Target, the MHD domain of the AP-4 complex mu subunit from Dictyostelium discoideum: DNEIYIDLCERLTVLYSSNGTILRNEITGKIQMKSYLRGNPALSLGLSPEFTFKTIANRDESNENEIDNNNIGGVSNLSAPSSNTTSFIVDDCSFHECAGSGFQPNNTINFKPPQGDFTLLKYRISNNNYTPFLVKTNLESTIRNRFDLVVTIRSNFSNKVVPNFIFVSIPVPKSTKSLTHSLDYGSQNQKVEYKQSTQAGNLVFWSIKKLRGGMETILRIQIHVDGATSSSSNNNQQQQQPQIDVGSTLRKEIGPIGLEFSIPQFSCSTLQIKFLKMLGSNISPIRWIRYITDSKSFVSR

Starting design, a 70-residue minibinder: MEGESDEEYIKRLAKGLIKVVETGDEEAFLRNFPGISKRGLDFLKEIVEAAMEDDDEDIEDLMFQLENIQ

Modelled complex:
Amino acid sequence: DNEIYIDLCERLTVLYSSNGTILRNEITGKIQMKSYLRGNPALSLGLSPEFTFKTIANRDESNENEIDNNNIGGVSNLSAPSSNTTSFIVDDCSFHECAGSGFQPNNTINFKPPQGDFTLLKYRISNNNYTPFLVKTNLESTIRNRFDLVVTIRSNFSNKVVPNFIFVSIPVPKSTKSLTHSLDYGSQNQKVEYKQSTQAGNLVFWSIKKLRGGMETILRIQIHVDGATSSSSNNNQQQQQPQIDVGSTLRKEIGPIGLEFSIPQFSCSTLQIKFLKMLGSNISPIRWIRYITDSKSFVSR
Amino acid sequence: MEGESDEEYIKRLAKGLIKVVETGDEEAFLRNFPGISKRGLDFLKEIVEAAMEDDDEDIEDLMFQLENIQ
């Protein structure tokens, strides 16, 4: 079968702080290939958008060495390939040996694919501010021993894109005695399960099968807890003791919210394969191309 | 085929892929799609199996995933 198969796979690591700021937003990606092409054809792979690279010389880059200073004197090192590439900065990448010198000037990769499986390109992006899901939580405690938690999830991508699944885990306090929930509009493809006393504690699991891009869905949870406190119960004769300690302490037991997902025909970085051709020709081999973005770790407060 | 638009082909392909996943009858699929190799079929089946939906679902979403696959 004189064909080549290509998977552009991205895995996303996102960590939000308790204040909602992004602490980590990293994409690790690869272009995985399976070649059954006859002969030993040289190929040209065109990518978009154009890469802007940040080369990493070692793993201990927190201080940034003076090596960059030594190269400033005569050379603008990384040529920006075009005027509209400001949004795609790759921290590092590595090429399979079949690709020789890596990128060519016009954002192409020339290579001679070996037979069978190989990874043409691996890359990492850590300067991304985009996330495919926006997660918002609101927690109210207006009645003693009751919390009203609202979790909102929005699909932040094109309305042509539908995730294969979204699986949400929500830890709730150990002292939870009972829990009720409600789902809003459009919830027929959603399930909510509450499981007490698991090895990981008390967890709400929320499965969402069809949250098309641009859509939003809400889970409301009513949590009833014991009246017990976690403070030392030696004496209680203080007037200025923190009276919010019950709500404050129990807030820390809610979350972090975990998301697992798989999004087909979607590249989180926007990286796309524009063409695959025989080198020096407009003739293309028979090729199959897939995109997928998966969660590696997606944690939100 | 003559007279079959790209959209009609993609729709027929999507329906054939759903049927293969449901029945396991790969030989029937390969007869109906002679331009697709066994390896091509395995590649396409992974797309449908990852979606894990019944055939009563939105076929247009599967068609979108198959669009521009070659």

The site lies largely on the target's strands. It offers aromatic surfaces at Tyr5 and Trp288, acidic groups at Asp1 and Glu3, and basic side chains at Lys209, Lys210, Arg212 and Arg290. The binder meets it with helices 3 and 4 and the adjoining loops.

Structures and outcomes here are computed, not measured: each shift in binding reflects how a prediction rates that variant's interface. Each variant is built on, and compared with, the working design, the best one so far.

## Variant 1: I69K

Does the I69K variant hold on to the target more tightly?

Result: Seemingly not; its predicted grip loosens sharply. In the working design, Ile69 sits in the binder's tail, lying against the target's Trp288 and making a backbone-to-backbone hydrogen bond with Ile289. With lysine, no reliable complex emerges. Lysine keeps the same backbone groups, so the likely problem is a charged side chain replacing a hydrophobic one near the target's Arg290.

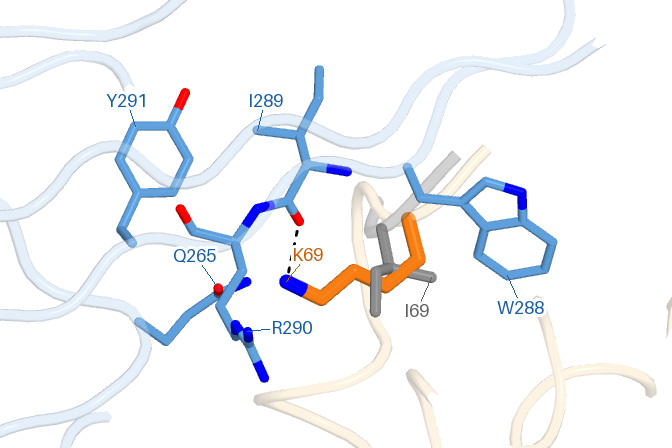
I69K near the target's Trp288, Ile289 and Arg290, with the old side chain gray, the new one orange and target residues blue. Here and below, any dashes link polar atoms that lie close in one sampled model; only those that persist from model to model count as bonds in the text.

## Variant 2: R39E

Should R39E bind worse than the working design?

Result: Yes, it is predicted to bind far worse. Arg39, on binder helix 3, forms a salt bridge with the target's Asp1 and rests against Tyr5 and Tyr36. The variant has no dependable binding position. Glutamate is shorter and reverses the charge, so it probably gives up aromatic contact while repelling Asp1.

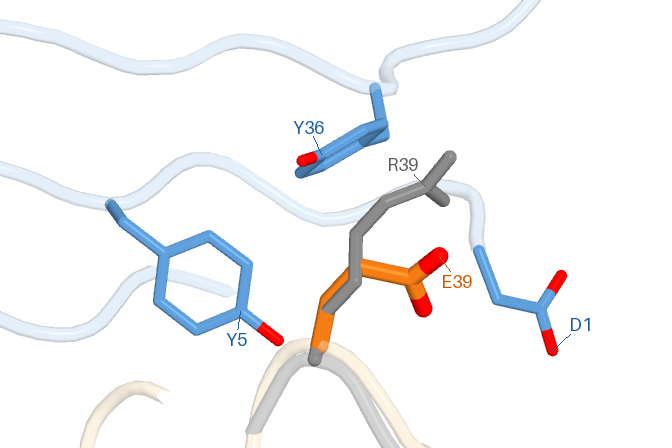
R39E beside the target's Asp1, Tyr5 and Tyr36.

## Variant 3: L44Q/I47R/A50Q

Does L44Q/I47R/A50Q retain less affinity than the working design?

Result: Yes, much less is expected. Along binder helix 3, Leu44 contacts the target's Trp288, Ile47 contacts Arg290, and Ala50 grazes Asn164. With all three made polar, the binder's placement becomes uncertain. Lost hydrophobic contact and a new arginine facing the target's Arg290 are both plausible causes, but their effects cannot be separated.

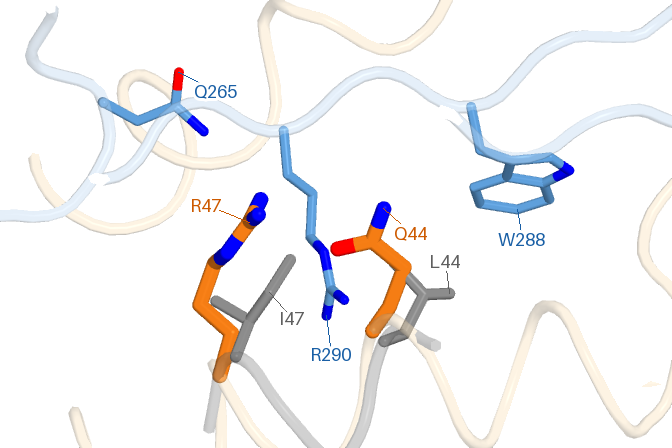
I47R and L44Q with the target's Gln265, Trp288 and Arg290.

## Variant 4: I36D/F43I/E57Q

How does I36D/F43I/E57Q affect affinity?

Result: Predicted affinity falls steeply. The binder's Ile36, in a loop, touches the target's Trp288. Phe43, on helix 3, spans the target's Tyr5, Trp288 and Arg290, while Glu57, in another loop, pairs with Lys210. The variant finds no convincing fit. It puts a charge by the tryptophan, removes a central ring and neutralizes a salt bridge, any of which could contribute.

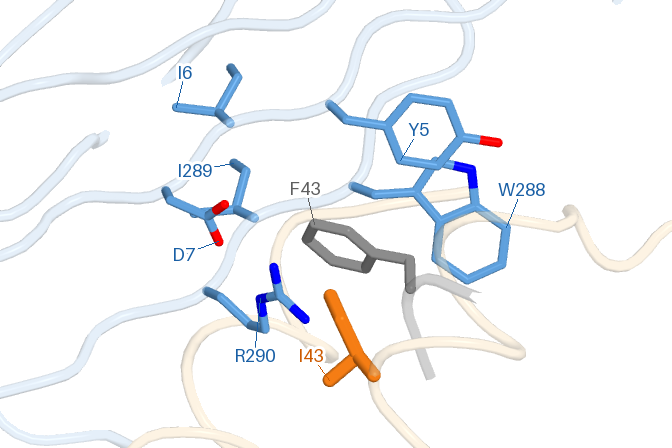
F43I, with the variant laid onto the earlier design's pose, near the target's Tyr5, Trp288 and Arg290.

## Variant 5: S5T

Does S5T give a firmer hold on the target?

Result: Seemingly not; the modelled grip stays similar. Binder position 5 lies in the opening loop, where neither serine nor threonine makes lasting contact with the target. The extra methyl group appears not to matter, and the working design keeps serine.

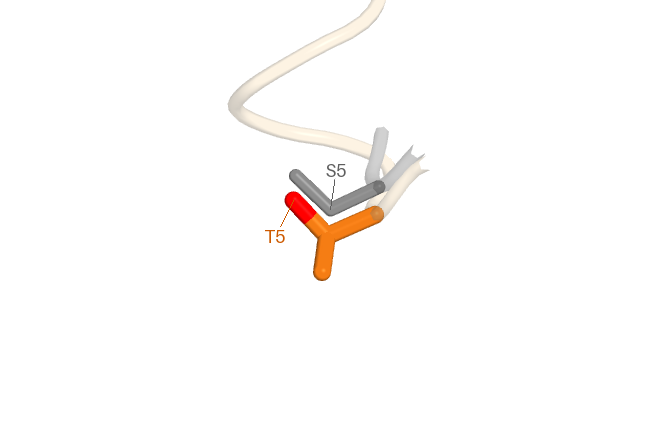
S5T, with no target residue close enough to be drawn.

## Variant 6: R39W/L44A/E53D

Is R39W/L44A/E53D likely to be a weaker binder than the working design?

Result: Yes, far weaker in the prediction, which yields no trustworthy complex. Tryptophan at binder position 39 cannot reproduce arginine's salt bridge to the target's Asp1, and alanine at 44 offers Trp288 little surface. Those changes seem likelier culprits than shortening the binder's Glu53, which only brushes the target's Lys209, though none is isolated here.

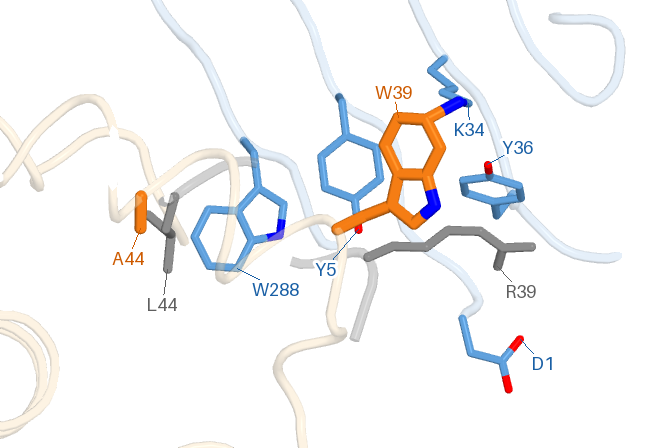
R39W and L44A with the target's Asp1, Tyr5, Tyr36 and Trp288.

## Variant 7: E53Q

Does the E53Q variant lose affinity?

Result: No, it is expected to retain about the same. At position 53 of binder helix 3, glutamate and glutamine both make only glancing contact with the target's Lys209. The negative charge apparently adds little in this design, and the change is not kept.

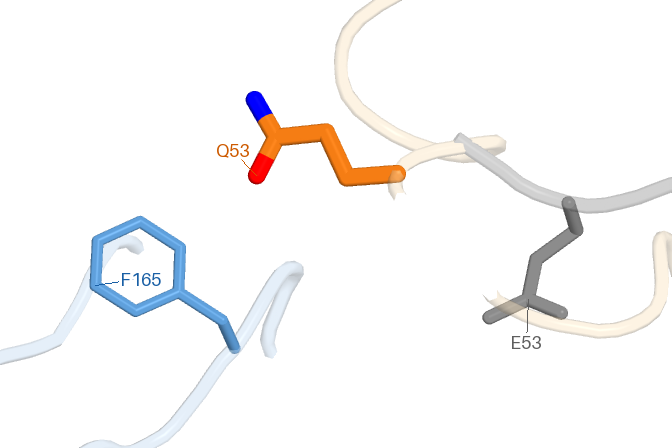
E53Q near the target's Phe165, with the old binder laid onto the new pose.

## Variant 8: L44M

What does L44M do to affinity?

Result: Predicted affinity increases. Like leucine, the binder's Met44 lies against the target's Trp288, and its neighbor Phe43 now also reaches the target's Ile289. Methionine is hydrophobic but longer and more flexible, which may let this face of helix 3 settle more closely. That fits the poor showing of the combinations containing polar glutamine or small alanine here. L44M joins the working design.

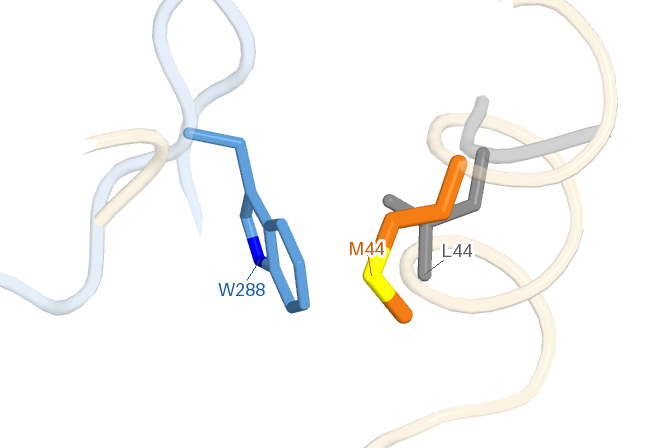
L44M beside the target's Trp288.

## Variant 9: Q65L

Does the Q65L variant grip the target more tightly?

Result: Seemingly yes; the computed hold improves. Gln65, on binder helix 4, touches the target's Pro264. Leucine keeps that contact and adds packing and a backbone hydrogen bond with the target's Gln265. Elsewhere, the binder's Asp56 gains a salt bridge to the target's Lys210. A nonpolar side chain probably suits the proline ring better, and Q65L is carried forward.

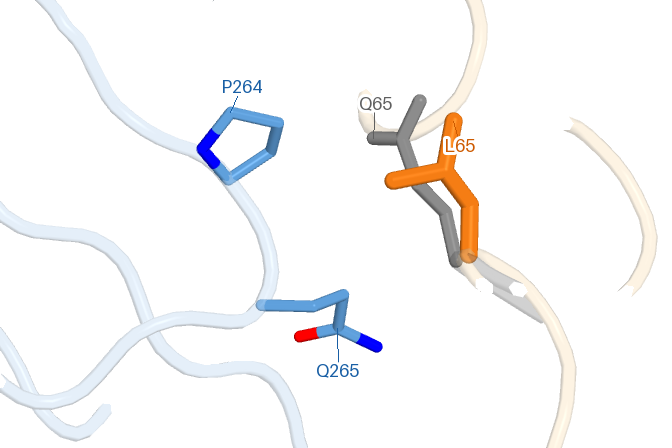
Q65L with the target's Pro264 and Gln265.

## Variant 10: E2S

Should E2S bind less well than the working design?

Result: No, it is predicted to bind about as well. Position 2, in the binder's opening loop, has no consistent contact with the target as glutamate or serine. The working design stays as it is.

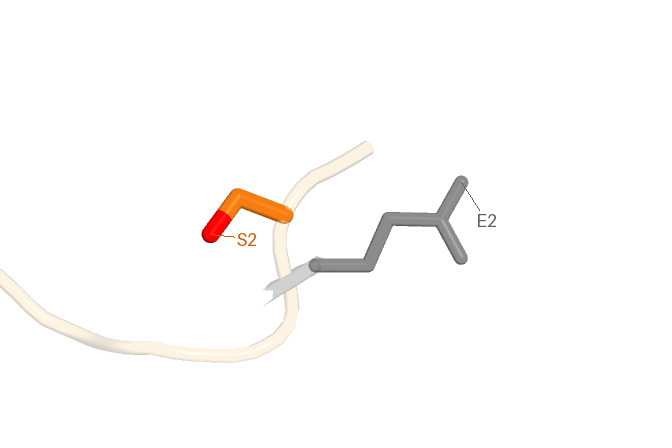
E2S, with no target residue near enough to be shown.

## Variant 11: S37R/R39M/A50F

Does S37R/R39M/A50F keep less affinity than the working design?

Result: Yes, far less in the prediction. The binder's loop residue Ser37 hydrogen-bonds to the target's Glu3 and Tyr5; arginine instead touches Asp1 and forms a salt bridge with Glu3. Met39 still rests on the target's tyrosines but cannot pair with Asp1, and Phe50 contacts Asn164 as alanine did.

Farther off, the binder's Glu46 gains packing with the target's Arg290, while Asp56 loses its bridge to Lys210. The new contacts apparently fail to offset the losses, though no single change can be blamed.

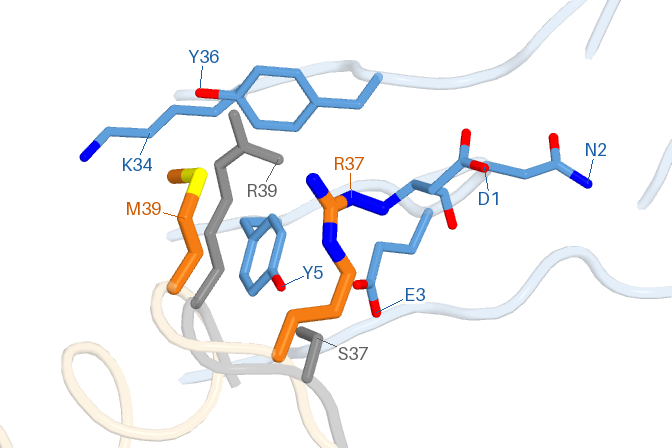
R39M and S37R among the target's Asp1, Glu3, Tyr5 and Tyr36.

## Variant 12: F64N

What effect does F64N have on affinity?

Result: There is no discernible effect on predicted affinity. Phe64, on binder helix 4, lies against the target's Lys160 and Val161, whereas asparagine just skims Lys160. The binder's Asp56 also loses its bridge to the target's Lys210, and Ile69 its packing on Trp288. The contacts do not explain why these losses cost so little. The working design keeps phenylalanine.

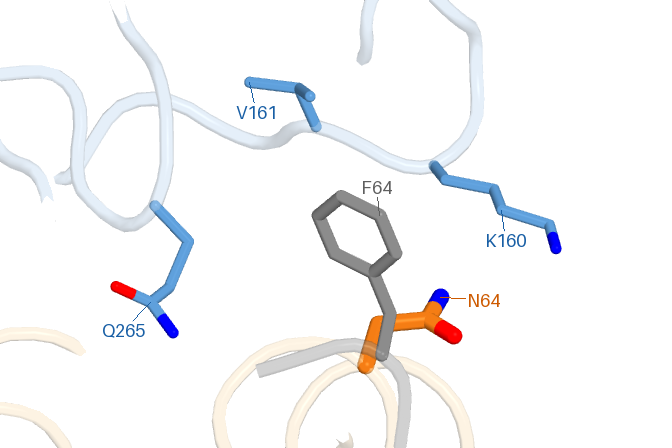
F64N near the target's Lys160, Val161 and Gln265.

## Variant 13: E2S/K45R/A50P

Does E2S/K45R/A50P hold the target more firmly?

Result: Seemingly yes; the modelled grip tightens. Binder positions 2 and 45 make no sustained target contact before or after, and Pro50 touches the target's Asn164 as alanine did. The binder's Asp56 gains a backbone hydrogen bond to the target's Lys210.

Proline often bends helices, so it might reposition the end of helix 3 and the following loop. That is only an inference: E2S alone made little difference, but K45R and A50P are never separated. All three changes enter the working design.

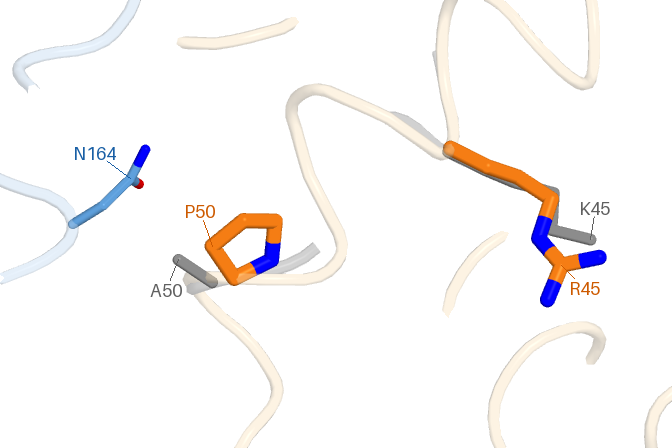
A50P and K45R, with the target's Asn164.

## Variant 14: R39M/D54N/L65S

Should R39M/D54N/L65S bind more weakly than the working design?

Result: Yes, weaker binding is predicted. The binder's Met39 keeps its contact with the target's tyrosines but loses the Asp1 salt bridge and a hydrogen bond to Tyr36. In the loop, Asn54 touches the target's Lys210 where aspartate paired with Lys209. Ser65 retains the backbone bond to the target's Gln265 but gives up leucine's packing there and on Pro264.

The binder's Ile47, Glu53 and Phe64 also lose contact with the target's Pro264, Lys209 and Val161, respectively. The cost may well be shared among the changes, and none is kept.

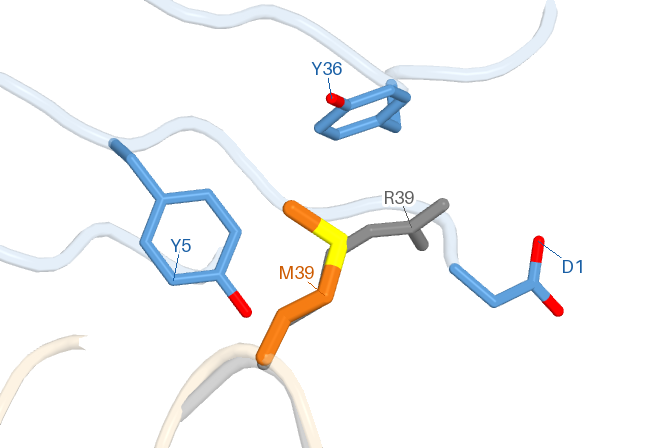
R39M beside the target's Asp1, Tyr5 and Tyr36.

## The final design

Variant 13 is the best overall. It carries E2S/L44M/K45R/A50P/Q65L, has a confidently modelled interface and is predicted to bind far better than the starting design.

Final sequence: MSGESDEEYIKRLAKGLIKVVETGDEEAFLRNFPGISKRGLDFMREIVEPAMEDDDEDIEDLMFLLENIQ

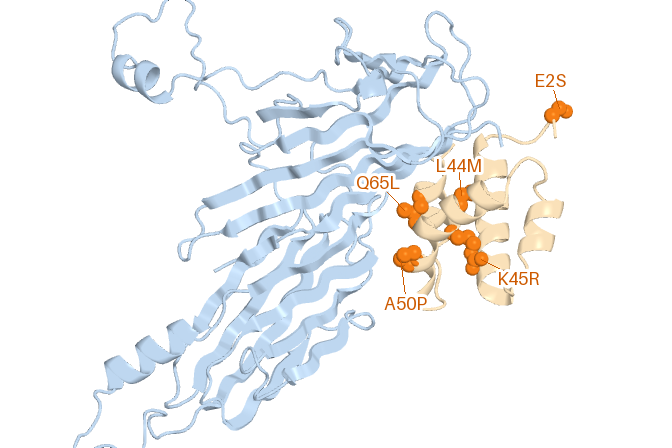
The whole final complex, with the target pale blue, the binder pale orange and side chains that differ from the start as orange spheres.

## What this target wants

The predictions favor hydrophobic side chains around the target's Trp288, supplied by the binder's Ile36, Phe43, Met44 and Ile69, with Ile47 alongside at Pro264 and Arg290. Methionine at binder position 44 and leucine at 65, against the target's Pro264, each improve predicted binding on their own.

Around that core, the predictions favor complementary charges. The binder's Arg39 pairs with the target's Asp1 while contacting both nearby tyrosines, and every variant replacing it fares worse. The binder's Glu46, Asp54 and Asp61 meet the target's Arg290, Lys209 and Arg212, though none is tested alone. Pro50 and Arg45 are supported only in combination, while binder positions 2, 5, 53 and 64 tolerate the single changes tried.

The predictions argue against a negative charge facing the target's Asp1, and against charged, polar or undersized replacements in the binder's hydrophobic patch around the target's Trp288.